# Side-chain fit on a Streptomyces peptidoglycan binding-like domain

This site posed the problem of covering bulky aromatic side chains while also satisfying the polar groups between them. The target, a peptidoglycan binding-like domain-containing protein from Streptomyces, presented tryptophans and phenylalanines alongside threonines and backbone hydrogen-bond partners. All structures and changes in binding described here were computed, not measured.

Target sequence: MTHHHKAATVLAAGLLAATAATGVAATTASAAEPTAPSVSASCSWRTNLGFYCGYDTRNVYSDYGDSGRQVKEIQALLRFRGIGIGPDGIDGRFGKDTRSAVKKFQRSWHLNDDGIVGPNTWTYLRTGV

Starting binder, a three-helix minibinder of 63 residues: QDAKEREKYLRKYYSDDEQIRILERNIRYMEAFIKKNPSPDAYEFLYRLQAMLERAKERKKGN

A model of the two together, with the target as the first chain:
Amino acid sequence: MTHHHKAATVLAAGLLAATAATGVAATTASAAEPTAPSVSASCSWRTNLGFYCGYDTRNVYSDYGDSGRQVKEIQALLRFRGIGIGPDGIDGRFGKDTRSAVKKFQRSWHLNDDGIVGPNTWTYLRTGV
Amino acid sequence: QDAKEREKYLRKYYSDDEQIRILERNIRYMEAFIKKNPSPDAYEFLYRLQAMLERAKERKKGN
């Protein structure tokens, strides 16, 4: 009996917010060669690093109050992992929303949820082990 | 090398059940990623995760 085509045990319960996807701000791109407002930034897999979201290849120890490209990378990795990072998005500022997202990631991966991105948390963000 | 160090870390701080859950989640992430972004390096990492998972399952089952 071969009636099923899906590896249903994988991600069958995808709660895709498909409703809001059509509402992206791409409707008013009026410039001739616009950088269309597409949310196309996805992370790639890099040998000897893990996931890389385009901001920083360094795994800089980061904590509340820090800012910079490494914080943008943390924020992008968190969002890539399905964790909300707050309304300011990938702004490169390690504020309350970023700290809360880090703690949520840490709890989900059974890490100490201190809200600090040290070597171990970086490793889990990059590779998941 | 690095994979052995990561597995040693997992064994030090996580029960076999926790290790299995972590590895299965990571494998699901890597499989979904590879489906859209295949590469030899990503497959190599997936194979390492699968090997770690098998070892954790063996420890839980027989040890």

Each variant was built on and compared with the template, the best design up to that point. Residues belong to the binder unless marked as the target's.

## Helix 2 and the loop before it

The first variant combined E18Q and N26A. E18 had no steady contact, while N26 lay against target W109 and G128 and hydrogen-bonded to the target T127 backbone. Incorporating the pair was predicted to boost affinity greatly, and it became the template. Q18 still made no steady contact, and A26 kept only target G128. Elsewhere, Y14 gained a hydrogen bond to target Y124. The smaller alanine may have let the helix seat more closely, although neither substitution was tested alone.

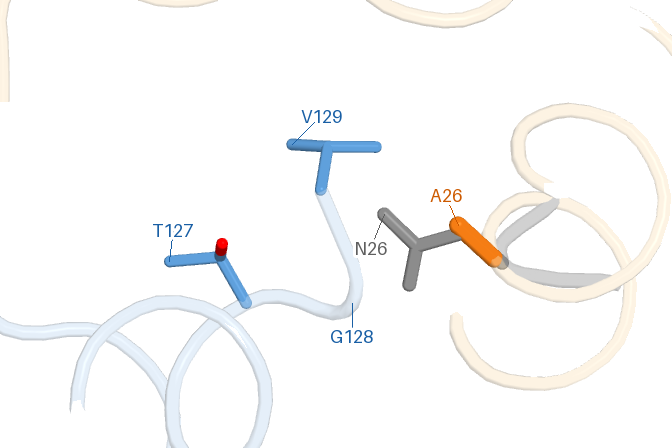
N26A near target T127, G128 and V129, with the old side chain gray, the new one orange and target residues blue. Each close-up shows one of several predicted models, with close polar atoms joined by dashes; the text counts only contacts that most of the models share.

Next came Y14F with M30F. Y14 hydrogen-bonded to target Y124 and the H110 backbone, and M30 rested on target W45 and F51. Scored against the target, the variant showed a large predicted loss in affinity. F14 still touched target H110 but made no hydrogen bonds, while F30 kept the methionine's partners. The missing hydroxyl or the stiffer ring at 30 could have been responsible.

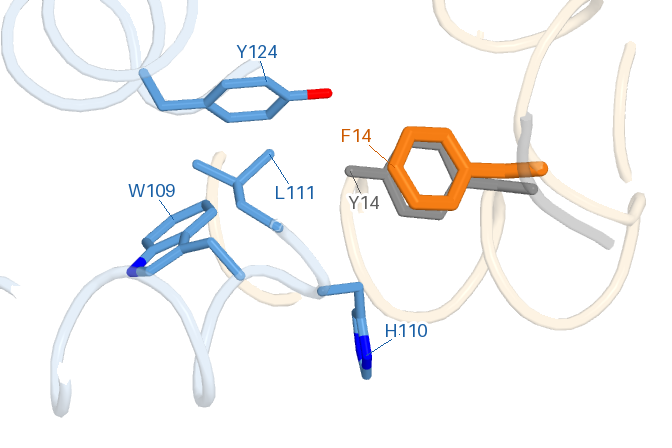
Y14F beside target W109, H110, L111 and Y124.

Q1L was paired with A26F. Q1 only grazed the target, and A26 sat against target G128. Modelled binding dropped sharply. No reliable pose emerged, but a phenyl ring plausibly needed more room than the alanine's site offered.

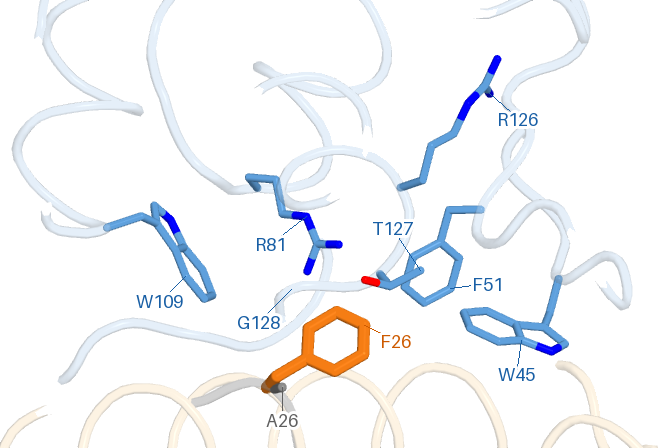
A26F superposed on the template pose, near target W109, T127 and G128.

## Helix 1 and the far end of helix 2

Y9R replaced a tyrosine that touched and hydrogen-bonded to target N120. This variant was predicted to bind about as well, and the template stayed. R9 hydrogen-bonded to target Y124 and the V129 backbone, while R6 shifted from target T123 to T127, apparently an even exchange.

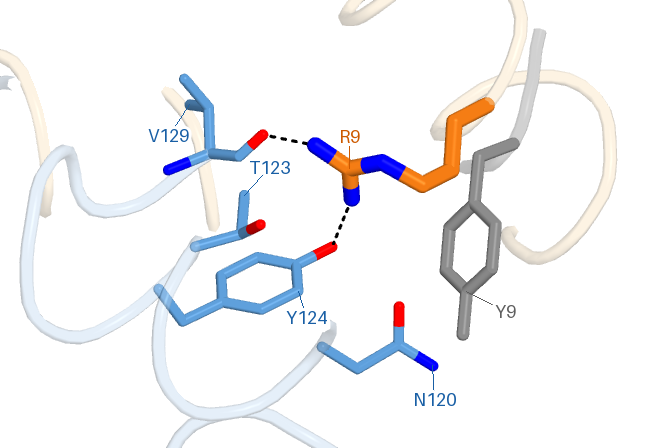
Y9R among target N120, T123, Y124 and V129.

R6Y and Y29D were made together. R6 touched target T123 and hydrogen-bonded to the target V129 backbone; Y29 lay on target A36, P37 and R81, bonding to the last one's backbone. The substitutions were predicted to reduce affinity heavily. The complex could not be placed with confidence. Aspartate was probably too short and polar to replace the ring, though R6Y may have contributed.

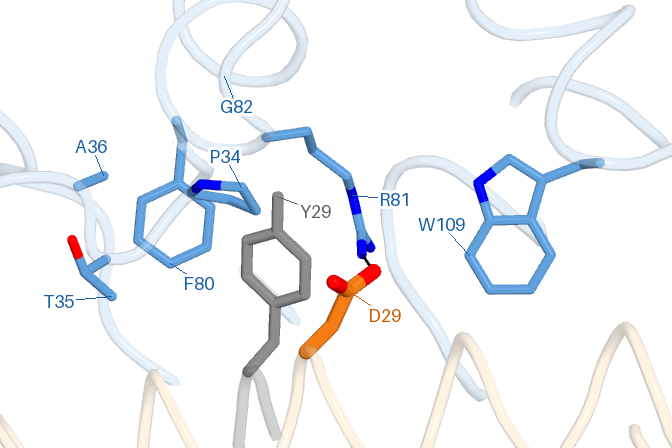
Y29D near target A36, F80, R81 and W109.

Y29L with F33R changed that same tyrosine and a phenylalanine nestled against target S44, W45 and F51. The computed result was a large loss in affinity. There was no dependable pose to inspect, but removing both rings and bringing a charge to an aromatic patch could explain it.

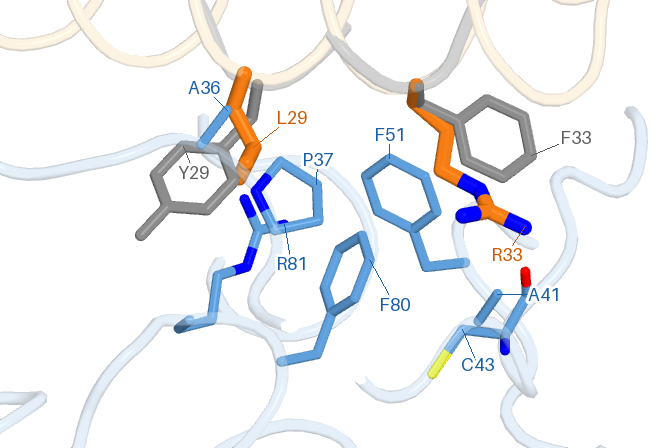
Y29L and F33R superposed on the template pose, near target P37, F51, F80 and R81.

R6V with F33L altered the arginine bonded to the target V129 backbone and the ring on target W45 and F51. Binding fell steeply, per the model, which found no convincing pose. Valine lacks a side-chain hydrogen-bond donor and leucine lacks a flat face, so either might have mattered.

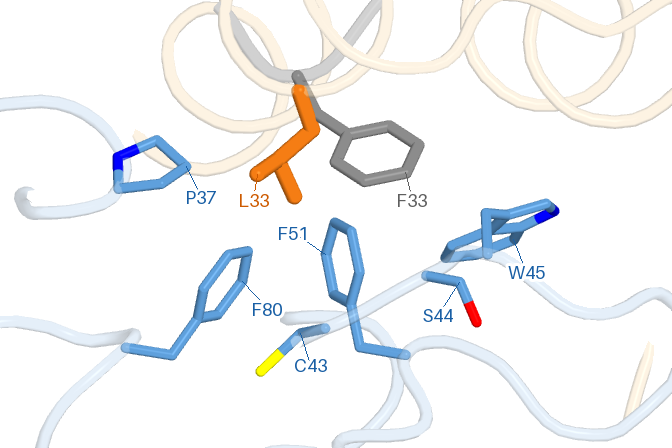
F33L superposed on the template pose, near target S44, W45, F51 and F80.

Y29K and M30R put positive charges where the binder met target P37 and R81, and target W45 and F51, respectively. The variant was expected to bind far worse. Its placement was uncertain; the cost of burying charges, one near target R81, was a possible cause.

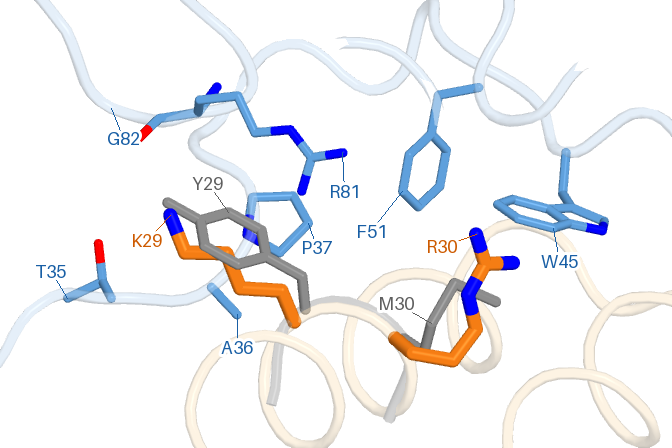
Y29K and M30R superposed on the template pose, near target P37, W45, F51 and R81.

## Around target W109 and H110

Y9R returned alongside R25M. Y9 was bonded to target N120, and R25 leaned on target W109. Incorporating both raised predicted affinity, giving a new template. R9 hydrogen-bonded to the target V129 backbone and R6 to target T127, while M25 and now A26 touched target W109. Since Y9R alone had been neutral, R25M probably made the difference, at least in this pairing: methionine can cover an indole without bringing a charge.

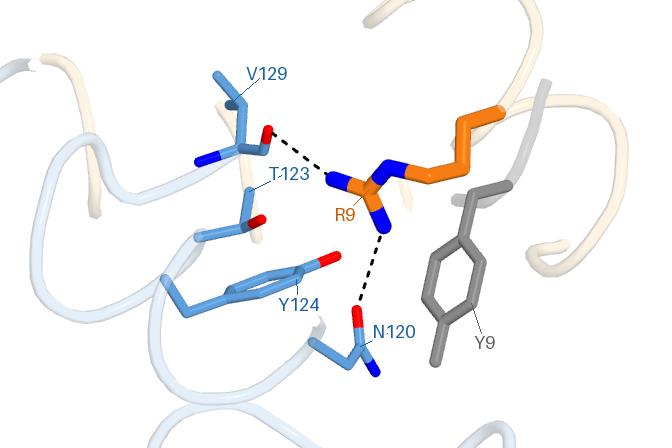
Y9R with target N120, T123, Y124 and V129.

A26R, made alone, replaced the methyl group tucked against target W109 and G128. It gave a large computed loss in affinity. No trustworthy pose remained. Together with the asparagine, alanine and phenylalanine results, this suggested a space too tight for long or bulky side chains.

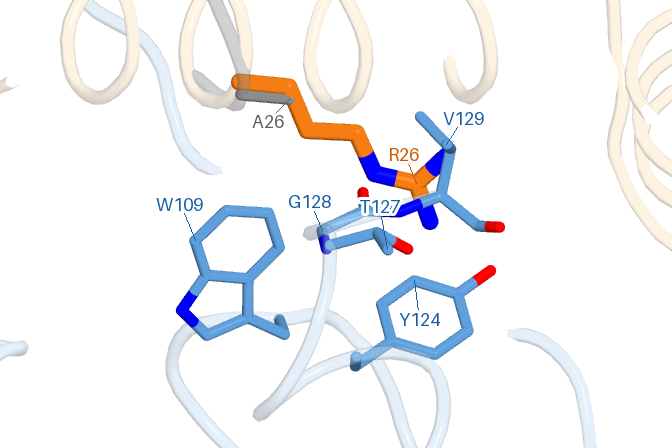
A26R superposed on the template pose, near target W109, T127 and G128.

Y14H changed a tyrosine that, in this template, only brushed target H110, L111 and Y124. Modelled binding rose, and the substitution was carried forward. H14 rested on target H110 and hydrogen-bonded to target Y124, while Q18 gained contact with target H110 and I22 with target Y124. A compact polar ring seemed to fit here, supplying a hydrogen bond that phenylalanine could not.

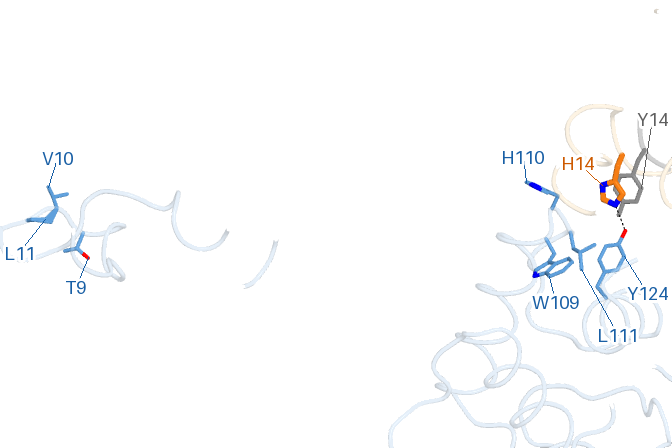
Y14H beside target W109, H110, L111 and Y124.

## Across the three helices

R6P was combined with F33L. R6 hydrogen-bonded to target T127 and the V129 backbone, and F33 lay on target S44, W45 and F51. The variant was predicted to bind much worse. P6 merely touched target V129, whereas L33 kept the ring's partners and added target F80. Proline removed hydrogen bonds and may have disturbed helix 1, but leucine, present in two losing variants, was not cleared.

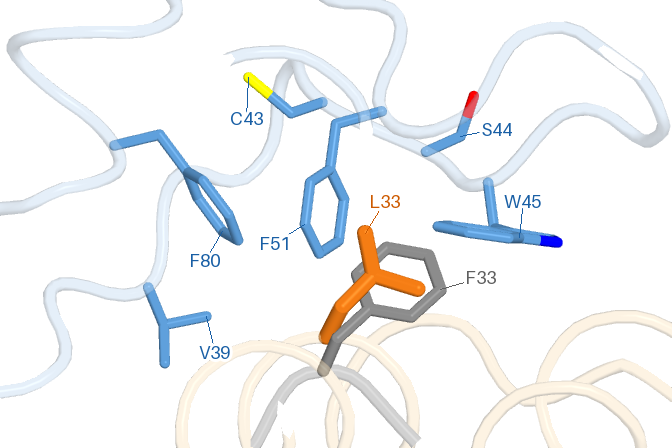
F33L against target S44, W45, F51 and F80.

L23W and M25W enlarged a leucine that skimmed target V129 and the methionine on target W109. Incorporating them cut predicted affinity severely. W23 reached target V129 and W25 spread over target S108, W109 and H110, but A26 lost target W109 and Y29 lost target F80. The added bulk may have propped helix 2 away from the surface.

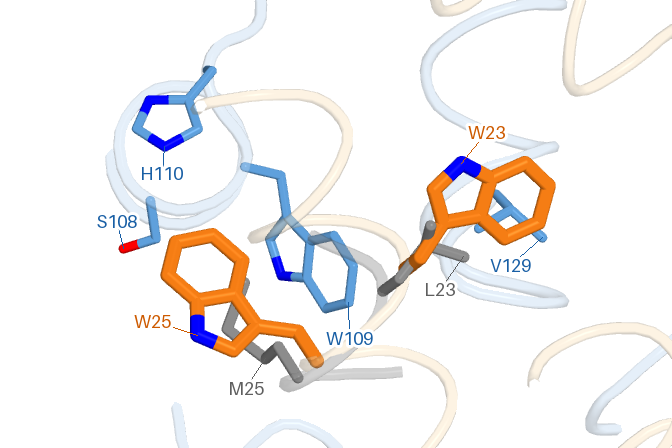
L23W and M25W near target S108, W109, H110 and V129.

Q18R with M30Q replaced the glutamine on target H110 and the methionine on target W45 and F51. The calculation showed a large loss in affinity and no credible pose. A polar amide was probably a poor partner for those aromatic rings, although the effect of R18 could not be separated.

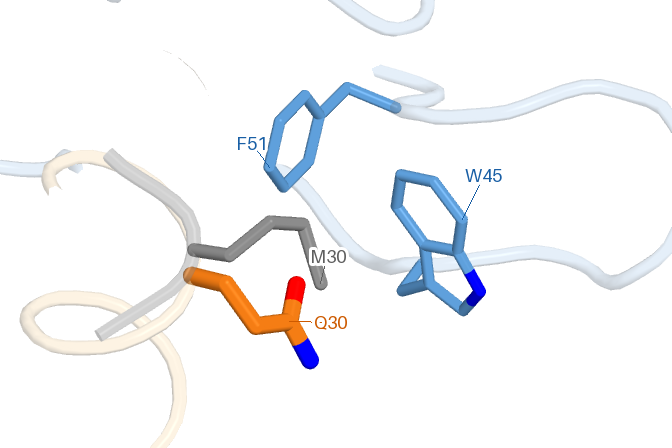
M30Q superposed on the template pose, beside target W45 and F51.

R21E was tried with F45I. R21 hardly reached target H110, while F45 spanned target W45, T127 and V129. Binding dropped markedly in the model. E21 gained a hydrogen bond to target H110, but I45 kept only target W45, and R9, A26 and A42 each lost contact with a partner. Isoleucine seemed too short to bridge the site, though it was not tested alone.

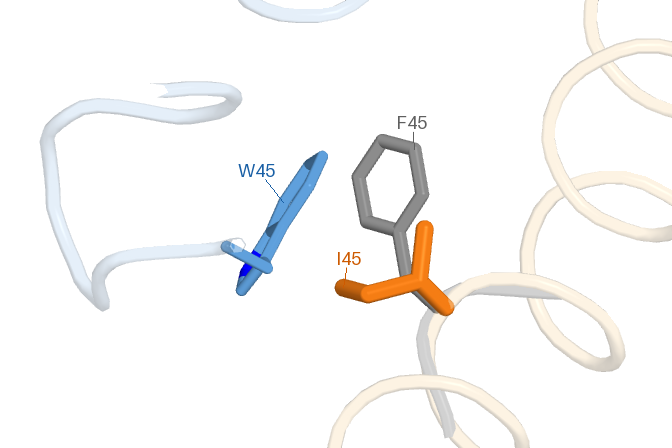
F45I beside target W45.

Q1M and F33Y changed a terminal residue with no steady contact and the ring on target S44, W45 and F51. The variant was expected to bind about as well and was not adopted. M1 only grazed target T123. Y33 preserved the packing and added a hydrogen bond to the target W45 backbone, which may just have repaid the cost of taking its hydroxyl out of water.

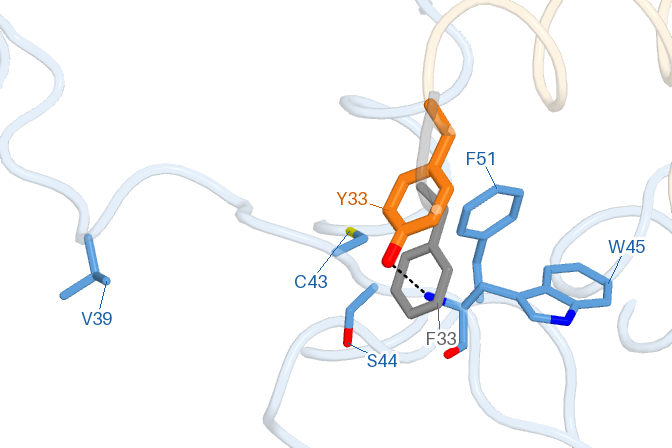
F33Y with target S44, W45 and F51.

R6Y, this time alone, replaced the arginine bonded to target T127 and the V129 backbone. Predicted affinity was essentially unaltered, so the template stood. Y6 lay against both residues, R9 bonded to target T123, and L10 reached target Y124, perhaps offsetting the lost bonds. This pointed to Y29D as the earlier liability, although the templates differed.

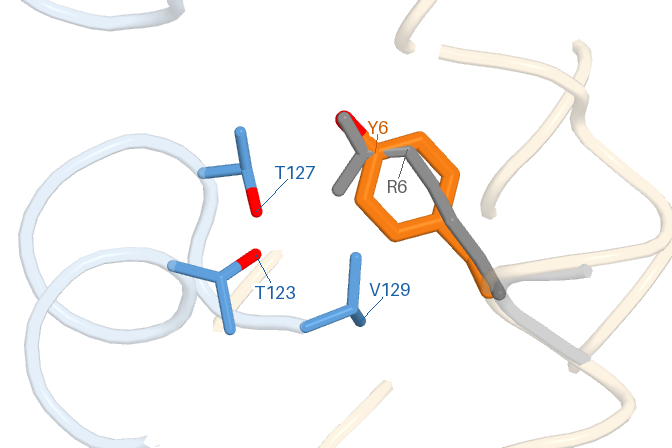
R6Y near target T123, T127 and V129.

## What the target wants

The best design carried Y9R, Y14H, E18Q, R25M and N26A. It had a confidently modelled interface and was predicted to bind far better than the starting binder.

Final sequence: QDAKEREKRLRKYHSDDQQIRILEMAIRYMEAFIKKNPSPDAYEFLYRLQAMLERAKERKKGN

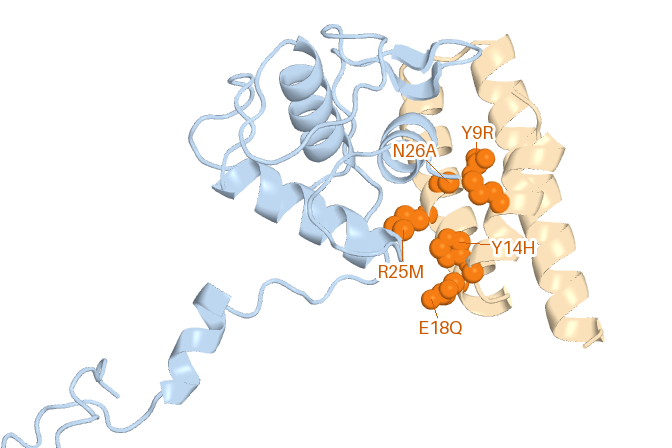
The final complex, with the target pale blue, the binder pale orange and side chains that differ from the start as orange spheres.

The predictions favored a close-fitting, largely nonpolar helix 2: alanine at 26 against target W109 and G128, with methionine at 25 and isoleucine at 22 also covering that tryptophan. They favored keeping Y29 on target P37, F80, R81 and W109; M30 and phenylalanine or tyrosine at 33 on target W45 and F51; and F45 bridging target W45, T127 and V129. This support came mostly from paired substitutions.

At the edge, the predictions favored histidine at 14 for target H110 and Y124, and accepted arginine or tyrosine at 6 and 9. They argued most directly against a large side chain at 26. Less certainly, they disfavored charges or small polar side chains at 29, 30 and 33, a ring at 30, aliphatic replacements for the aromatic residues, tryptophans at 23 and 25, and valine or proline at 6.